Researcher: The target is the bacterial molybdopterin synthase sulfur carrier subunit: MQIRVKLMAALKEKSPERNVLSLPDGATIDDALAAMKVPGNFVHLVMINNQMERDRGRELAEDDELMVMPPVGAG

The starting nanobody is: EVQLVESGGGVVQPGGSLRLSCAASGFTSPIIIMYWYRQAAGIERELIASIVIFGSTSLVDSVKGRFTISRDNSENTMYLQMNSLRAEDTGLYYCTALSQEELPEFNNEFPYWGQGTLVTVSS

Predicted complex (target, then binder):
């Protein structure tokens, strides 16, 4: 499956090509973060489809939009 | 009309404490994340703290252990508790916020700012 990603601030450099990430079916938010090499302590806010998501074990779906903002001072 | 109003600034001696407030109004969507910035004379604004709706917080190293950020989501009000204040904390403190409406198009440029509240730490 494919998702769109929007990595903000210091995380921007870890964005995949064309802001699209390919993942196995059933992949979670944590799986996406790991694939982009985003450490867990660099995650302050996660949004899925413009809604805040606190459960990083949530499964992603085709064409989900994942936005991640880092903590202050992270880069 | 979106408004952000900071209050609680004042003059204190080194080692003193202040509590700042940022009252947000006019947002038509839930406010997801709020920030405190500060600006000393002649310097660019410095991001110092952020809080996500339902409690995730972050502070820069220079204020960790001295400042605490909190939020009352029912009142759309953010607080900055500043303890052990130092001369280098002197400056204009202001807040900004992003709701569900702003986040999809956010490009690291904040559309709304308050006028700020002045904190002076001097002997």
């Amino acid at each position: 499956m494919q998702i769109r990603v929007k990595l903000m601030a210091a995380l921007k450099e870890k964005s995949p090509e064309r802001n699209v990430l390919s993942l196995p079916d059933g992949a979670t938010i944590d799986d996406a973060l790991a694939a982009m090499k985003v450490p867990g302590n660099f995650v302050h806010l996660v949004m899925i489809n413009n809604q805040m998501e606190r459960d990083r074990g949530r499964e992603l779906a085709e064409d989900d939009e994942l936005m991640v903002m880092p903590p202050v001072g992270a880069g | 009309e979106v408004q952000l109003v900071e209050s609680g600034g004042g003059v204190v001696q080194p080692g003193g404490s202040l509590r700042l407030s940022c009252a947000a109004s006019g947002f038509t969507s839930p406010i997801i994340i709020m920030y405190w910035y500060r600006q000393a004379a002649g310097i660019e604004r410095e991001l110092i703290a952020s809080i996500v709706i339902f409690g995730s917080t972050s502070l820069v190293d220079s204020v960790k252990g001295r400042f605490t950020i909190s939020r009352d989501n029912s009142e759309n009000t953010m607080y900055l508790q500043m303890n052990s204040l130092r001369a280098e904390d002197t400056g204009l403190y202001y807040c900004t916020a992003l709701s569900q409406e702003e986040l999809p198009e956010f490009n690291n440029e904040f559309p709304y700012w308050g006028q700020g509240t002045l904190v002076t730490v001097s002997s």

Modeller: All structures and effects here are computed predictions, with no experimental confirmation.

Researcher: With each chain numbered sequentially, what does I33L in the binder's CDR1 do?

Modeller: It is predicted to leave the complex's stability about the same. Ile33 only grazes the target's His44, whereas leucine rests against target Leu45 and Met69. Binder Ser58 loses its packing on His44, which may offset the gain. The starting design remains the running best.

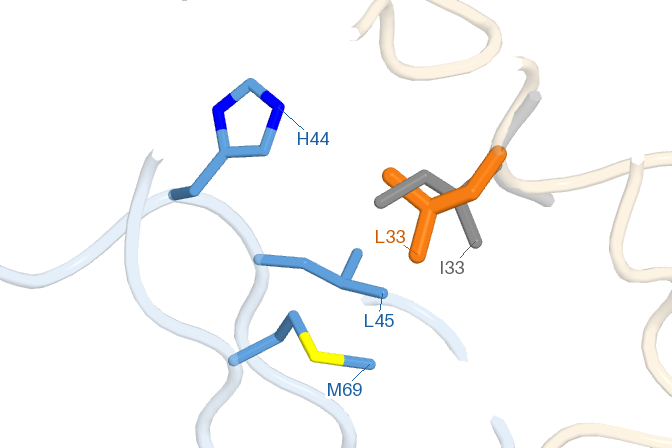
I33L is shown with the old side chain gray, the new one orange, and target His44, Leu45 and Met69 blue. These views use one predicted model apiece and draw its polar contacts as dashes; the description keeps to bonds found in a majority of the models.

Researcher: What about S56G in CDR2?

Modeller: Predicted stability hardly changes, so serine stays. Glycine lacks the hydroxyl that hydrogen-bonds to target His44 and makes little contact, suggesting that this bond is dispensable.

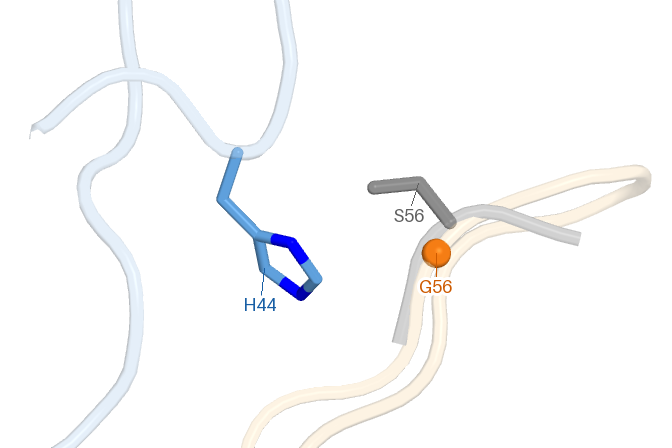
S56G is shown beside target His44.

Researcher: And its neighbour, T57A?

Modeller: This mutation is predicted neither to stabilize nor to destabilize the complex, and is not kept. Both residues merely brush target His44. Binder Phe54 gains packing against target Met52 and Arg54, without evident benefit.

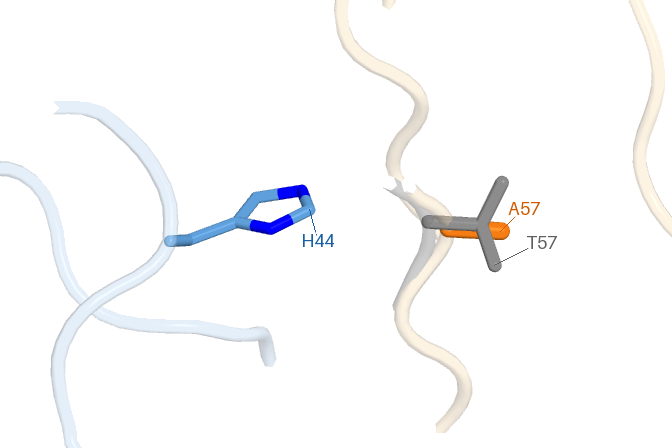
T57A appears with target His44.

Researcher: How does S50V in CDR2 fare?

Modeller: It is predicted to destabilize the complex and is dropped. Ser50 hydrogen-bonds to target His44, which valine's side chain cannot do. That loss may be the cause, but the variant has no reliable modelled placement.

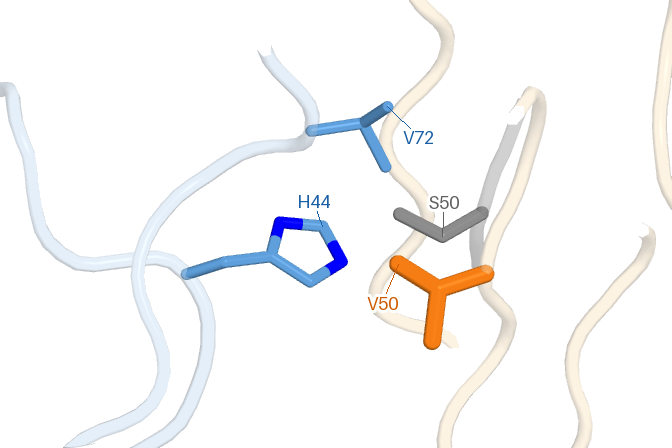
S50V is shown with target His44 and Val72.

Researcher: What happens with I33V in CDR1?

Modeller: Destabilization is predicted, so isoleucine stays. Valine is one carbon smaller, but Ile33 scarcely reaches target His44 and the variant's position is uncertain, so the contacts don't explain the result.

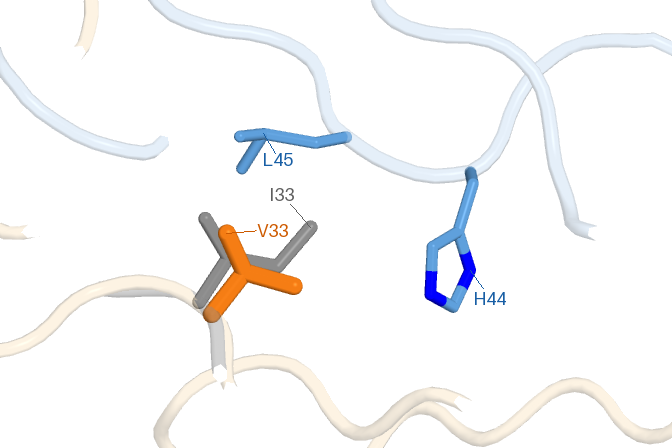
I33V appears beside target His44 and Leu45.

Researcher: And V52Y in CDR2?

Modeller: Tyrosine is predicted to destabilize the complex and is rejected. Val52 sits against target His44 and Leu45, where a large aromatic ring may not fit. With no dependable structure for the variant, crowding is only an inference.

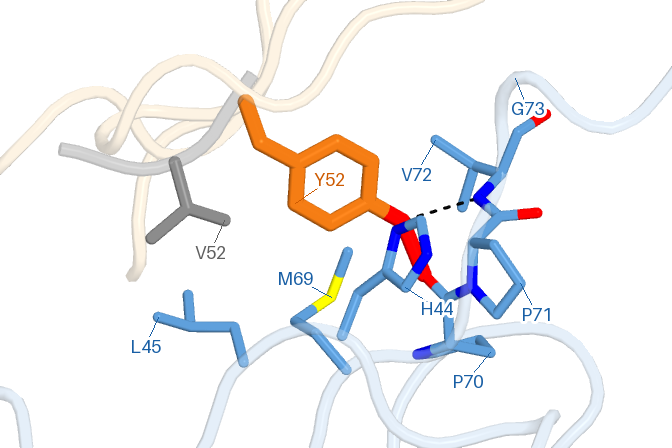
V52Y is shown among target residues including His44, Leu45 and Met69.

Researcher: What does L103V do in CDR3?

Modeller: The prediction is a destabilized complex, so leucine remains. Leu103 lies against target Met47 and Met67, hydrophobic partners that a shorter valine may struggle to reach. The variant's own contacts cannot be assigned with confidence.

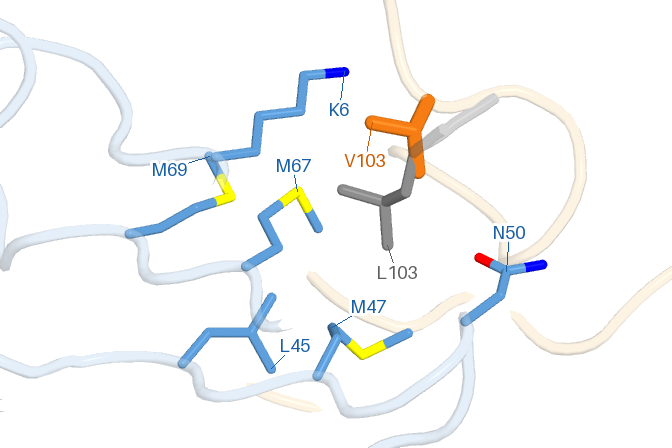
L103V is laid onto the earlier design's pose, with target residues including Met47 and Met67.

Researcher: How about S58N in CDR2?

Modeller: It is predicted to destabilize the complex and is discarded. Ser58 nestles against target His44 and Pro71 and hydrogen-bonds to the backbone of Val72. Asparagine is also polar but may be too long for that geometry, though no trustworthy pose emerges.

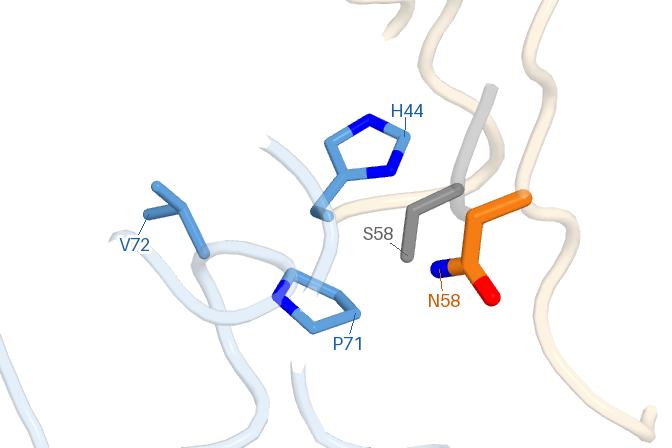
S58N appears with target His44, Pro71 and Val72.

Researcher: And S50Y, in the same loop?

Modeller: This too is predicted to destabilize the complex, leaving the running best unchanged. The variant cannot be placed reliably. Since neither valine nor hydroxyl-bearing tyrosine replaces serine well, bonding to target His44 probably calls for a side chain both small and polar.

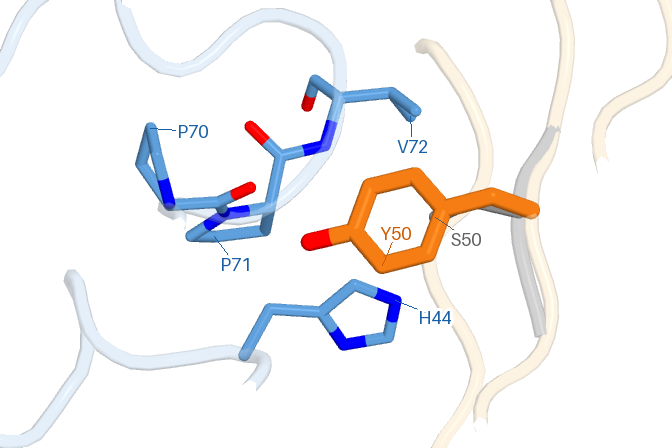
S50Y is laid onto the earlier design's pose, with target His44, Pro70, Pro71 and Val72.

Researcher: What comes of P104R in CDR3?

Modeller: It is predicted to stabilize the complex greatly, giving a new running best. Pro104 packs against target Asn50 and makes a backbone hydrogen bond to target Lys6. Arginine keeps both contacts and adds a backbone bond to Asn50. Proline has no amide hydrogen and restricts the loop, so the gain may owe more to the backbone than to arginine's charge.

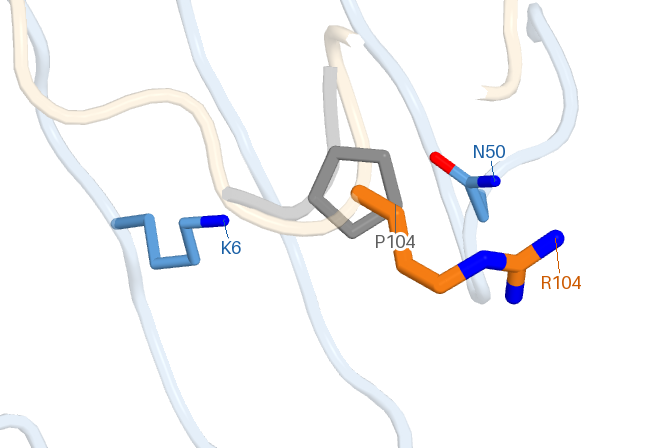
P104R is shown with target Lys6 and Asn50.

Researcher: With Arg104 in the binder, what does I33V do?

Modeller: Valine is again predicted to destabilize the complex and is left out. Here Ile33 leans on target Leu45, while valine meets Met69 instead, and binder Leu103 loses target Met47. Given leucine's earlier neutral result, this CDR1 position seems to prefer a larger aliphatic side chain.

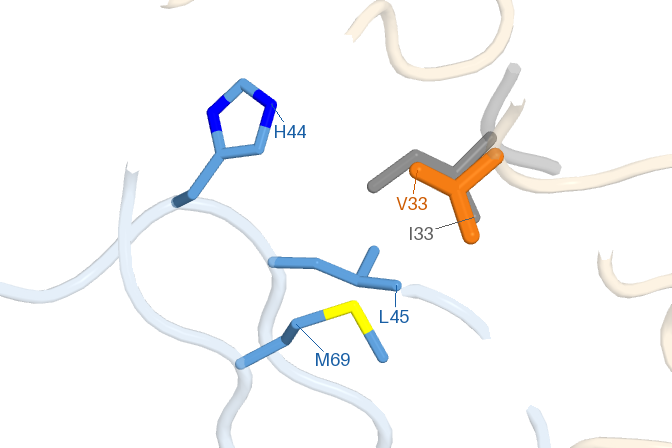
I33V appears with target His44, Leu45 and Met69.

Researcher: What about F106K in CDR3?

Modeller: The mutation is predicted to destabilize the complex, so phenylalanine stays. Its ring rests on target Met8 and Met69, whereas lysine only skims target Lys6. The loop's contacts rearrange: backbone bonding to Lys6 passes from binder Arg104 to Leu103 and Glu105, and Leu103 loses target Met47. Binder Asn108 trades its bond to target Ala9 for packing on Met8. A charged side chain probably suits this methionine-rich surface poorly.

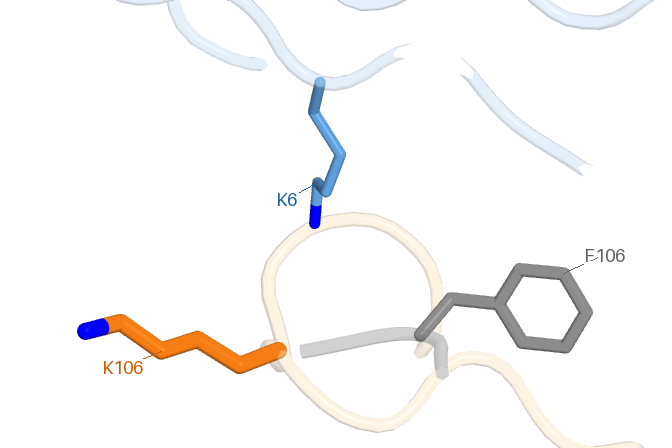
F106K is shown beside target Lys6, with the old binder laid onto the new pose.

Researcher: And I53L in CDR2?

Modeller: No real change in stability is predicted, and it is not carried forward. Both isomers contact target Met52, suggesting that either hydrophobic shape serves. Binder Phe54 gains a backbone bond to target Arg54, while binder Asn108 loses its bond to target Ala9.

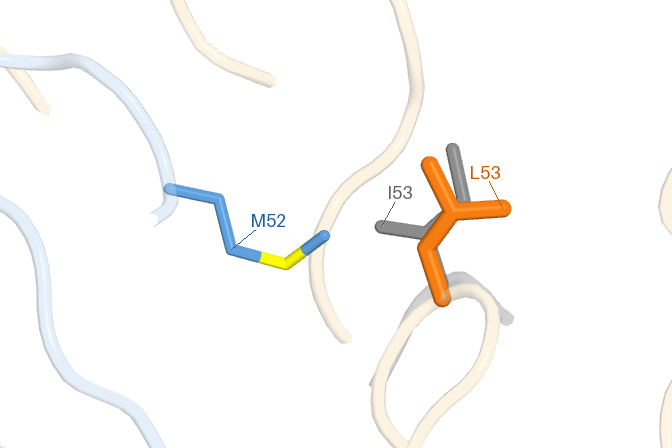
I53L appears beside target Met52.

Researcher: How does the trial of N108D in CDR3 turn out?

Modeller: Aspartate is predicted to stabilize the complex and joins Arg104 in the running best. It keeps asparagine's hydrogen bond to the backbone of target Ala9, adding packing on Met8 and a salt bridge to Lys12 in a target helix. Binder Phe106 also picks up target Met67. Adding a complementary charge with little change in shape plausibly explains the gain.

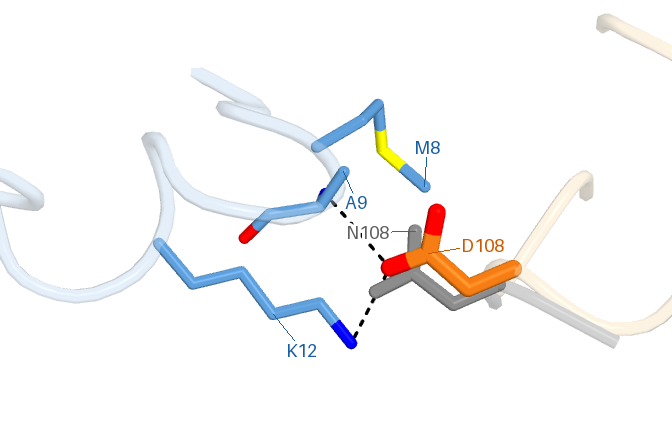
N108D is shown with target Met8, Ala9 and Lys12.

Researcher: What does L59Y in CDR2 do?

Modeller: The complex is predicted to be about as stable as before, so leucine stays. Either residue makes only glancing contact with target Val72, so the ring seems to add little. Binder Ser58 loses its packing against target His44.

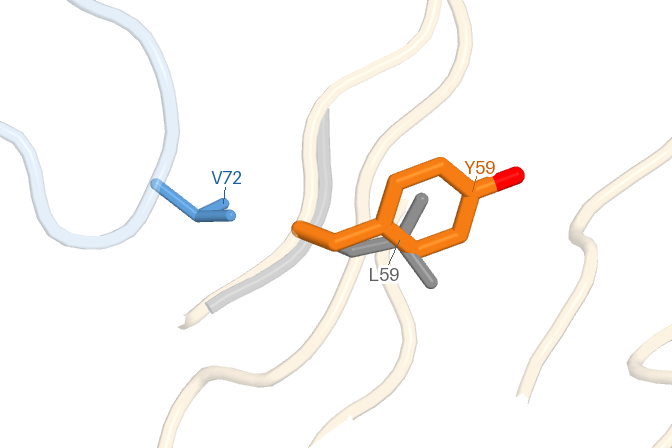
L59Y appears beside target Val72.

Researcher: And F54D in CDR2?

Modeller: It is predicted to stabilize the complex and enters the running best. The binder's Phe54 lies against the target's Arg54, and aspartate preserves that contact while adding a salt bridge. The charge pairing appears to outweigh binder Val52's lost packing on target Leu45.

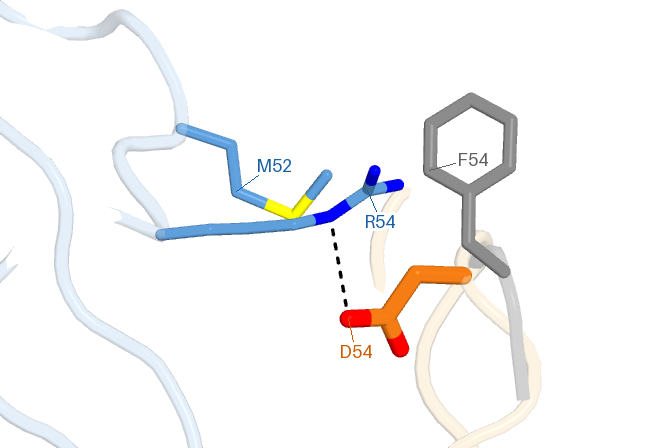
F54D is shown with target Met52 and Arg54.

Researcher: Which design ranks best overall?

Modeller: The one carrying P104R, N108D and F54D, which together are predicted to stabilize the complex greatly relative to the start: EVQLVESGGGVVQPGGSLRLSCAASGFTSPIIIMYWYRQAAGIERELIASIVIDGSTSLVDSVKGRFTISRDNSENTMYLQMNSLRAEDTGLYYCTALSQEELREFNDEFPYWGQGTLVTVSS

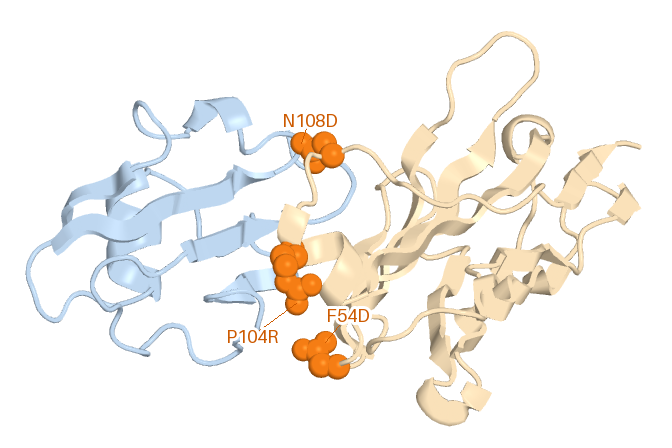
The whole final complex has the target pale blue, the binder pale orange, and the side chains from F54D, P104R and N108D as orange spheres.

Researcher: What does this target want from a binder?

Modeller: The predictions favor hydrophobic cover for the target's strands. Binder Leu103 and Phe106 span target Met8, Met47, Met67 and Met69, while binder Ile32 and Ile33 meet target Leu45, and binder Tyr35 meets Met69. On the target's loops, Met52 takes binder Ile53, and Val72 takes framework Leu47 and Val60.

Around that surface, they favor acidic side chains at binder positions 54 and 108, facing target Arg54 and Lys12, and a residue at 104 whose backbone can bond to target Lys6 and Asn50. Near target His44 they favor compact residues, with serine at binder positions 50 and 58 and valine at 52.

They argue against enlarging those compact residues, shortening 33 or 103 to valine, keeping proline at 104, or replacing the ring at 106 with lysine.